Mutating a minibinder against an XRE family transcriptional regulator

The target is an XRE family transcriptional regulator, or possibly one domain of it. Its binding site combines an exposed strand and adjoining loop, a hydrophobic patch, several lysines and acidic helical surfaces.

Target sequence: MNYENVKDALKELVALNSPGTTFGKVSTITDSGVKTGKRKFEVKDLQESNYELLANVCDLLGMSEIYLDDGEE

Starting design, a 91-residue minibinder: SLKLEPGEQVVIDENGKPIKKSELIDRLADQAFKLLYERHRDEIPIGATIFFNFQKDRVNAIVLYEDKNGRQVKTFKIPASEIKGYEQLLN

In silico complex, binder last:
Amino acid sequence: MNYENVKDALKELVALNSPGTTFGKVSTITDSGVKTGKRKFEVKDLQESNYELLANVCDLLGMSEIYLDDGEE
Amino acid sequence: SLKLEPGEQVVIDENGKPIKKSELIDRLADQAFKLLYERHRDEIPIGATIFFNFQKDRVNAIVLYEDKNGRQVKTFKIPASEIKGYEQLLN
């Protein structure tokens, strides 16, 4: 869980999804501190970020069952 | 002259030269990465995935990684004033 309150998690969600925002390429950090693997930003990158923030919100609201797949699909 | 693919956008760099928007974004992201690493490298695990989202007043560095608690997202903010040429993205 990254954020301690719903307001902060929602602020980041709004920022990530604001109309007109621009994204750069996706990179990975190596053990030498050099970024590697510059690749085109894809919808999945945004989806992964949104998912974790939404899960954080669910946890803070006591609604973790929304994202826990105990047979839901 | 610029070699453009369909849908590519052109912006003006700080010297008045037309460049691909993607090239400007790459330049801004490289600056953001240097600042991110310089200030927060102890908070960024090896193997983390990093991308930048550019807003009016700042760039957000979104860092995705996995630890003992599962998948994590951490966001670091770098003020636009610390990125040279940022105004060219804002038009």

All structures and binding outcomes here are computed, not measured in the lab.

The binder's third strand pairs backbone to backbone with the target between Thr22 and Ile29. Its first helix forms salt bridges with target Lys25, Lys35 and Lys38, while its fifth strand reaches target Glu12 and Glu52. Each trial mutates the current lead, initially the starting design, and is judged against it. Mutations are always in the binder.

Trial 1. True or false: would Phe52Arg+Arg71Gln boost affinity for the target?

Prediction: False; affinity goes down, and the pair is dropped. On the third strand, Arg52 keeps the backbone bond to target Gly24 and adds hydrogen bonds to Lys25 and Ser27, but brings positive charge near target Lys35. On the fifth strand, Gln71 loses arginine's packing against target Glu52. Charge repulsion, lost packing or both could be responsible.

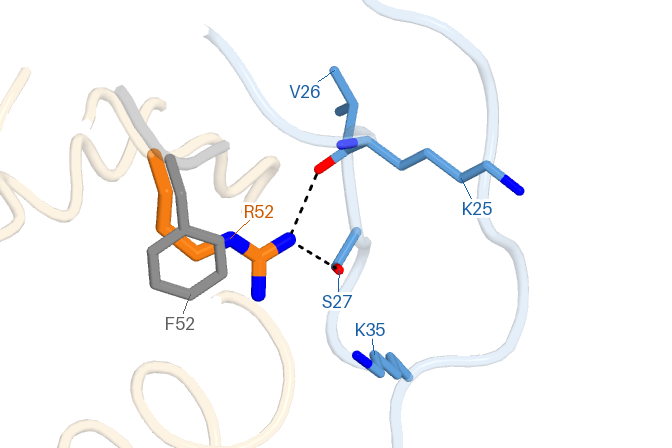
Phe52Arg, with the old side chain gray, the new one orange, and target Lys25, Val26, Ser27 and Lys35 blue. In every panel, a dashed line is a polar contact in that particular model; the text goes by what most predictions agree on, which may be fewer bonds.

Trial 2. How should Ala48Ser bind relative to the current lead?

Prediction: Likely comparably, so alanine stays. Either residue at this third-strand position hydrogen-bonds to target Ile29 through the backbone, and serine's hydroxyl finds no target partner.

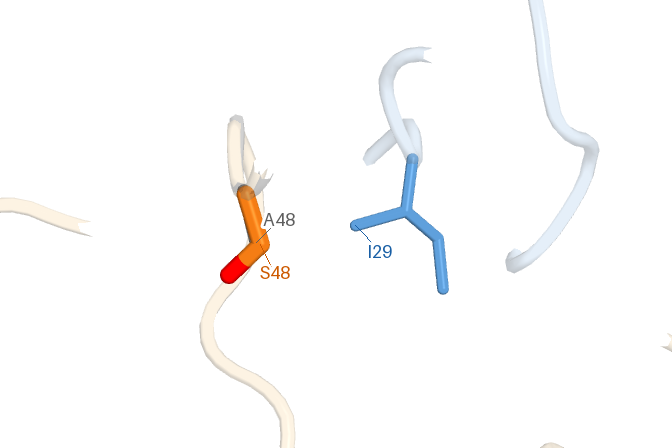
Ala48Ser beside target Ile29.

Trial 3. Does Gly47Ser+Phe54Leu hurt binding?

Prediction: Yes, severely, and neither mutation is kept. At one end of the third strand, Ser47 loses glycine's backbone bond to target Ile29. At the other, Leu54 keeps its backbone bond to target Thr22, but loses the bond to Thr21 and phenylalanine's packing against Thr22 and Phe23. Both ends appear to loosen, so neither mutation can take all the blame.

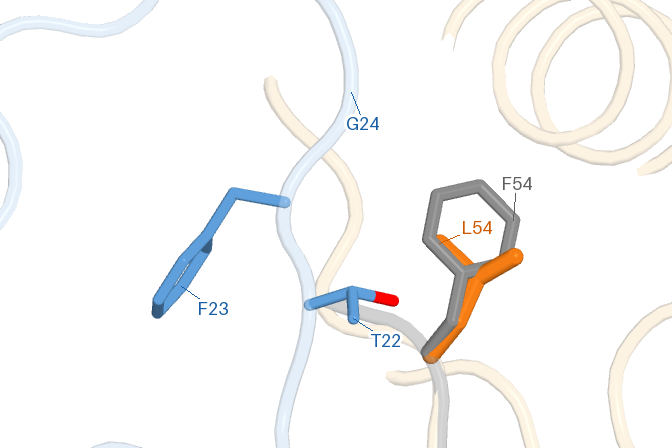
Phe54Leu with target Thr22, Phe23 and Gly24.

Trial 4. What's the binding verdict on Asn53Gln?

Prediction: Favorable, with stronger binding, and this becomes the current lead. Asn53, on the third strand, hydrogen-bonds to target Thr21 and rests against Phe23. Gln53 preserves these contacts, adds hydrogen bonds to the target backbone at Ala15 and Leu16, and lies against Leu16 and Thr21. Its extra methylene apparently lets the amide reach the target helix, outweighing a lost bond between binder Phe54 and target Thr21.

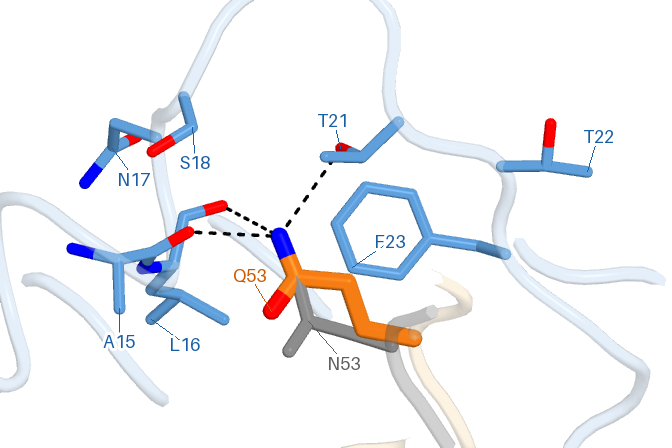
Asn53Gln among target Ala15, Leu16, Thr21 and Phe23.

Trial 5. With Ile46Pro, would the binder hold the target more firmly?

Prediction: No, about as firmly as before, and isoleucine remains. Proline in this loop still meets target Asp31 but gives up Thr30. The salt bridge from binder Lys77 to target Glu12 also disappears, suggesting some tolerance at both places.

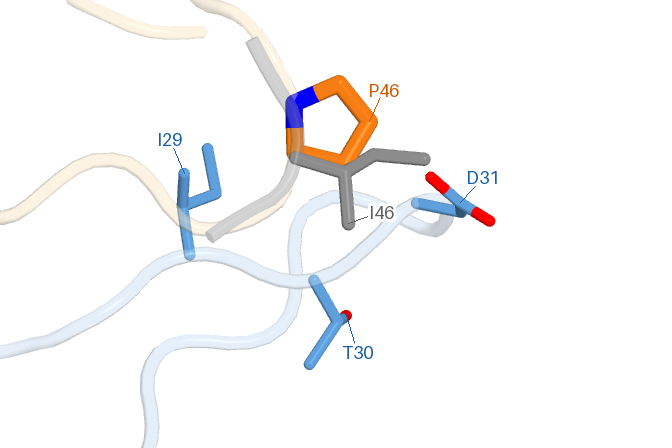
Ile46Pro near target Ile29, Thr30 and Asp31.

Trial 6. In what direction, if any, would Arg58Ser move binding?

Prediction: It stays put, as does the current lead. Arg58, on the fourth strand, only grazes target Ala15, and serine makes no lasting target contact. There is probably little to lose here.

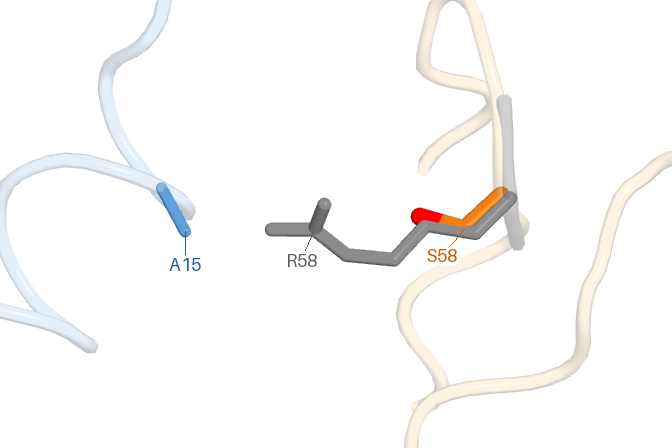
Arg58Ser near target Ala15.

Trial 7. True or false: would Ile50Trp+Phe54Ile raise affinity?

Prediction: False; affinity falls sharply, and the pair is discarded. Both third-strand positions retain their backbone bonds and packing, residue 50 with target Ser27 and Ile29, and residue 54 with target Thr22. Binder Val73 loses touch with target Leu53, but the contacts do not explain so large a drop.

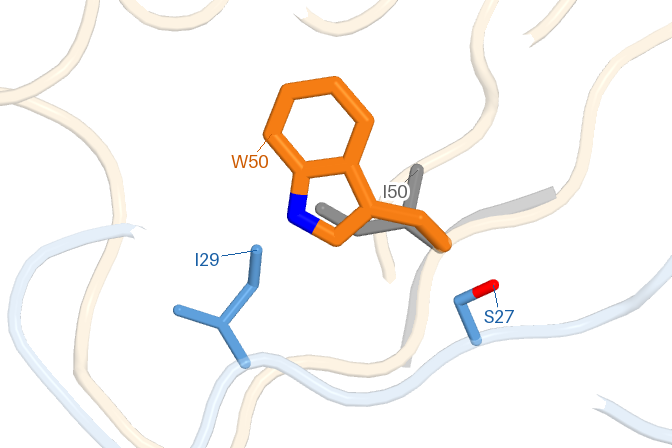
Ile50Trp beside target Ser27 and Ile29.

Trial 8. What outcome is expected for Gln53Met+Arg71His relative to the current lead?

Prediction: Likely impaired binding, so neither is carried forward. Met53 covers target Leu16, Thr21 and Phe23 as glutamine does, but lacks the amide that bonds to Ala15, Leu16 and Thr21. His71 stays against target Glu52 but loses the salt bridges that arginine makes to Glu48 and Glu52 in the current lead. Packing alone seems insufficient, though the two polar losses cannot be separated.

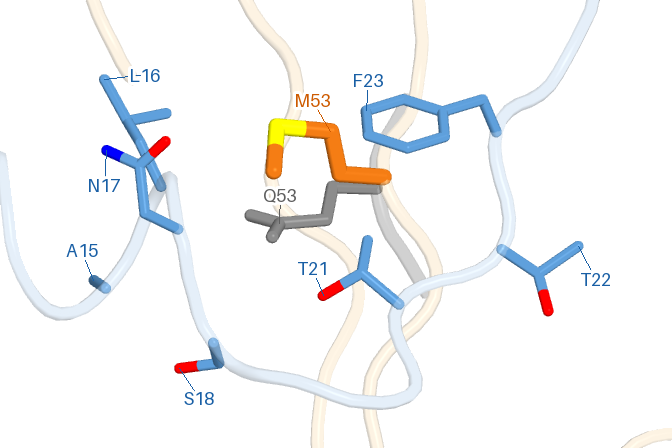
Gln53Met among target Ala15, Leu16, Thr21 and Phe23.

Trial 9. Does Ile25Val+Ala29Val harm binding?

Prediction: No, binding is essentially unchanged, and the current lead stands. In the first helix, the shorter Val25 draws back from target Thr22, while the larger Val29 only skims target Gly24 and Lys35. Both positions seem peripheral, although opposing effects could cancel.

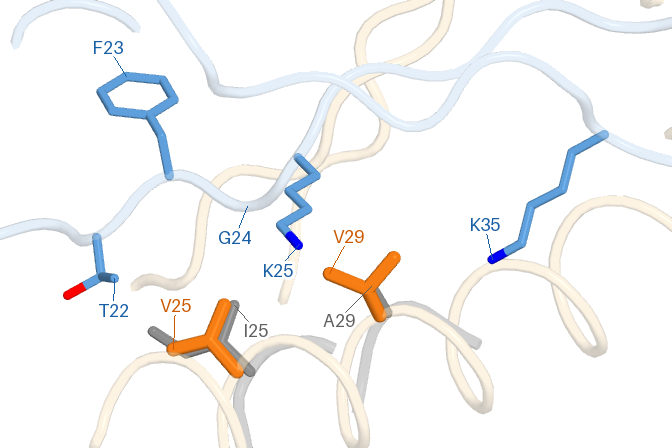
Ile25Val+Ala29Val facing target Thr22, Gly24 and Lys35.

Trial 10. What's the verdict on Ile50His?

Prediction: Indifferent, with no real change in binding, so Ile50 stays. Histidine preserves the backbone bond to target Ser27 and the contact with Ile29, adding a hydrogen bond to Ser27 and packing against Ser27 and Lys35. Meanwhile, binder Asp30 loses its salt bridge to target Lys38. That loss, or the cost of stripping water from a polar ring, may offset the gains.

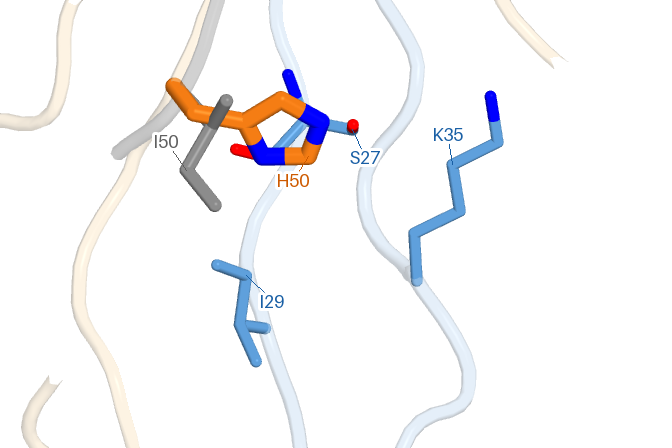
Ile50His with target Ser27, Ile29 and Lys35.

Trial 11. Would Tyr37Asn give the binder a firmer hold?

Prediction: No, much the same hold, and tyrosine is retained. This first-helix position trades ring packing against target Gly33 for a hydrogen bond to that residue's backbone, apparently an even exchange.

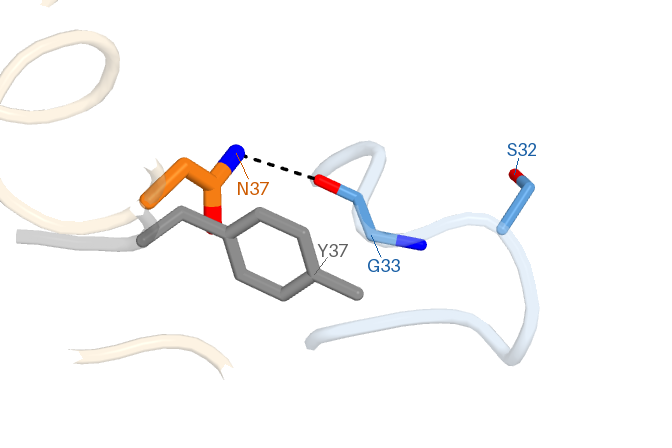
Tyr37Asn beside target Ser32 and Gly33.

Trial 12. Which way, if at all, would Arg71Lys shift binding?

Prediction: Neither way, so arginine remains. Lysine keeps the salt bridge to target Glu48 and still leans on Glu52, though it no longer forms a salt bridge there. A long, positive side chain may be enough for this acidic surface.

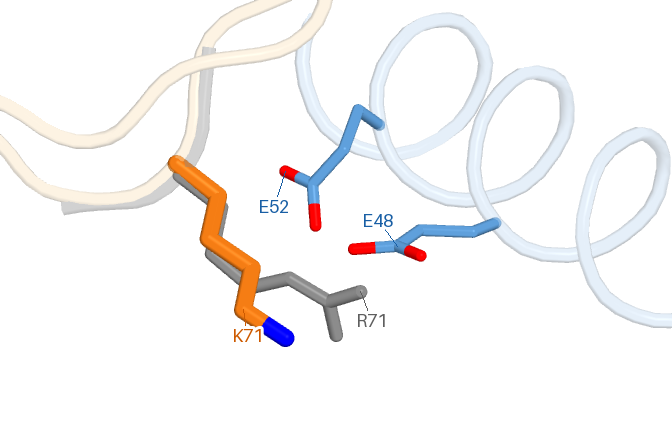
Arg71Lys facing target Glu48 and Glu52.

Trial 13. True or false: would Gln55Phe increase affinity?

Prediction: True, affinity goes up, and Phe55 joins Gln53 in the current lead. In the loop after the third strand, Gln55 hydrogen-bonds to the backbone of target Ala15 and touches Thr21. Phenylalanine gives up the bond and settles against both residues. Covering their methyl groups with a nonpolar ring is plausibly worth more than a hydrogen bond that water could replace.

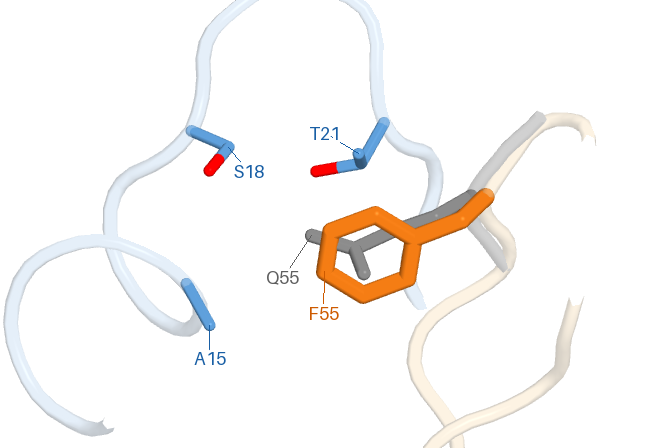
Gln55Phe near target Ala15, Ser18 and Thr21.

Trial 14. How should Phe51Val+Phe54Pro compare with the current lead?

Prediction: Binding is likely to be greatly impaired, and the pair is rejected. On the third strand, Val51 still meets target Phe23, Val26 and Phe41, trading Asp45 for Gly24, but offers less hydrophobic surface. Pro54 loses the backbone bond to target Thr22, and nearby binder Gln53 and Phe55 lose some packing. Proline lacks a backbone NH and constrains the chain, so disrupted strand pairing is a reasonable explanation, though valine may contribute.

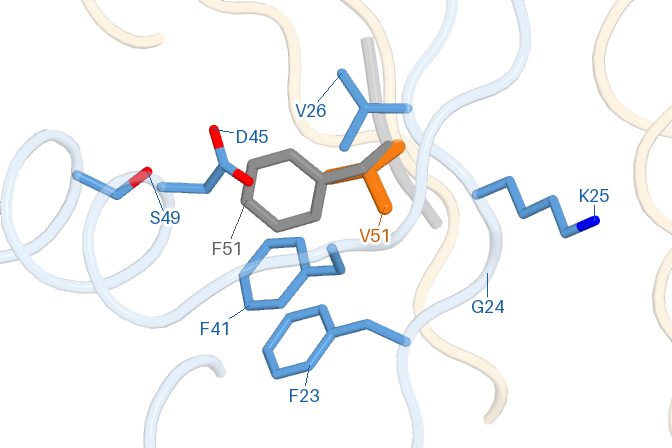
Phe51Val among target Phe23, Val26, Phe41 and Asp45.

Trial 15. Does Ile44Ala+Phe52Tyr hurt binding?

Prediction: No, it stays level, and neither mutation is adopted. Loop residue 44 only brushes target Ile29 before and after. Tyr52 keeps the backbone bond to target Gly24 and adds a hydrogen bond to Lys35. Its neutral hydroxyl probably suits that lysine better than the arginine of trial 1, but the pair brings no net gain.

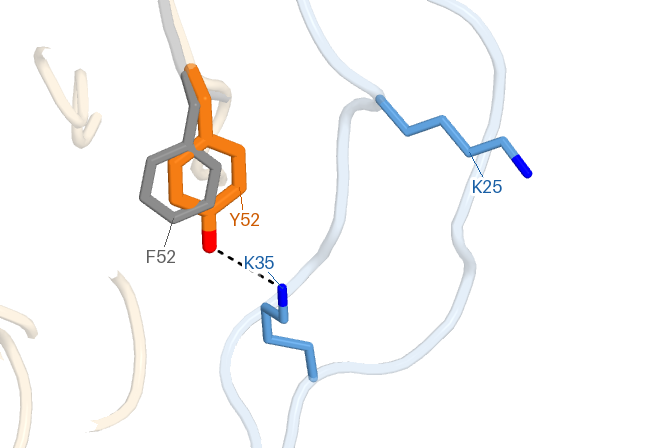
Phe52Tyr with target Lys25 and Lys35.

Trial 16. What's the binding verdict on Ala48Gly+Gln72Asn?

Prediction: Favorable, with tighter binding, and both enter the current lead. Gly48 retains the backbone bond to target Ile29. On the fifth strand, Gln72 scarcely reaches target Met1 and Asn2, whereas Asn72 hydrogen-bonds to the Met1 backbone. Binder Phe33, Ile50 and Phe51 also gain packing against target Val34, Ser27 and Leu16, respectively, while Arg71 loses its packing with target Glu52. The new bond may help, or flexible glycine may let the strand settle; neither is tested alone.

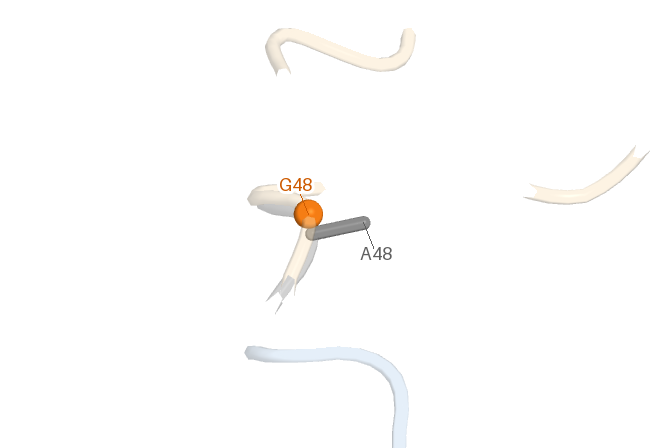
Ala48Gly, with no target residue near enough to be drawn.

Trial 17. With Lys21His, would the binder grip more firmly?

Prediction: No, about as firmly, and lysine stays. Either side chain at this first-helix position makes only glancing contact with target Thr22, which probably leaves its chemistry little influence.

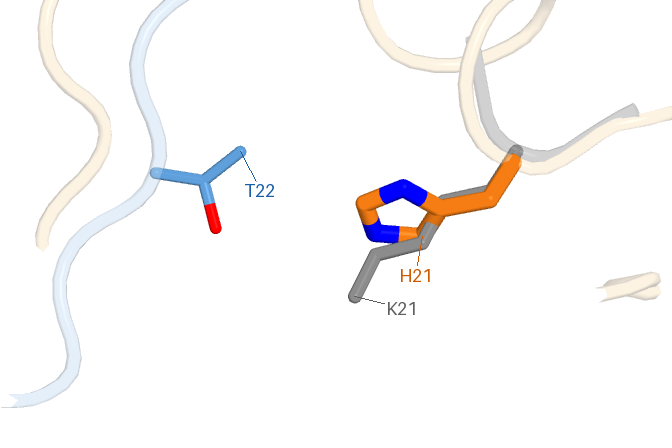
Lys21His near target Thr22.

Trial 18. In what direction, if any, would Phe33Asn+Phe51Ser move binding?

Prediction: Downward, so both phenylalanines remain. Phe33, in the first helix, covers target Ile29, Gly33, Val34 and Lys35, while asparagine merely grazes Lys35. Ser51 keeps contact with target Phe41 but loses Leu16, Phe23 and Val26. The bond from binder Asn72 to target Met1 also goes. Small polar residues seem poor substitutes for rings on these largely nonpolar surfaces, though each mutation's share is unknown.

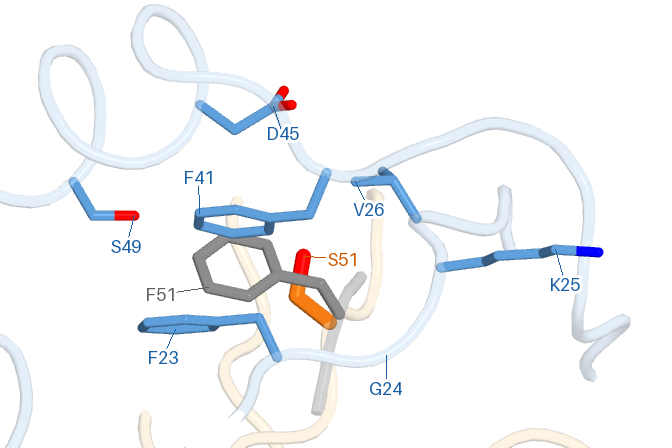
Phe51Ser among target Phe23, Val26 and Phe41.

The best design overall comes from trial 16 and carries Ala48Gly+Asn53Gln+Gln55Phe+Gln72Asn. It is predicted to bind far better than the starting design, with a confidently modelled interface.

Final sequence: SLKLEPGEQVVIDENGKPIKKSELIDRLADQAFKLLYERHRDEIPIGGTIFFQFFKDRVNAIVLYEDKNGRNVKTFKIPASEIKGYEQLLN

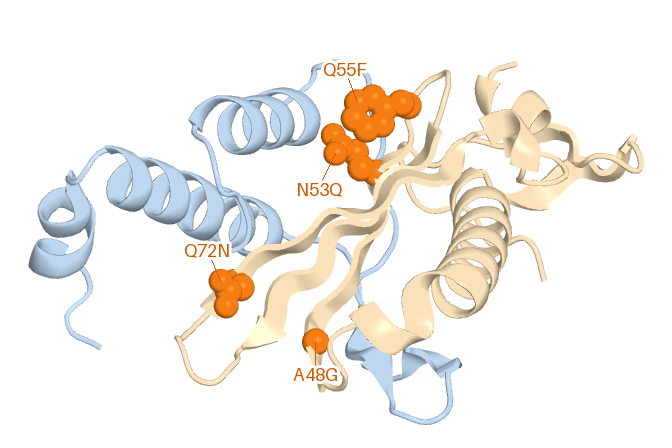
The final complex, with the target pale blue, the binder pale orange and side chains that differ from the start as orange spheres.

Against this target, the predictions favor a binder strand, residues 47 to 54, paired with the target backbone from Thr22 to Ile29. The clearest side-chain preferences are glutamine at binder position 53, whose amide reaches target Ala15 and Leu16, and phenylalanine at 55, covering target Ala15 and Thr21. Binder Gly48 and Asn72 are favored as a pair.

On the less certain evidence of paired mutations, the predictions also favor keeping glycine at binder position 47, aromatic rings at 33, 51 and 54, and a positive side chain at 71 facing target Glu48. The substitutions tried at 21, 25, 29, 37, 44, 46 and 58 make little predicted difference, and an added hydrogen bond does not guarantee a gain. The changes to avoid are those seen in designs with weaker modelled binding: interrupting the strand pairing, shrinking those aromatic side chains, removing the amide at 53 along with the charge at 71, and placing positive charge beside target Lys35.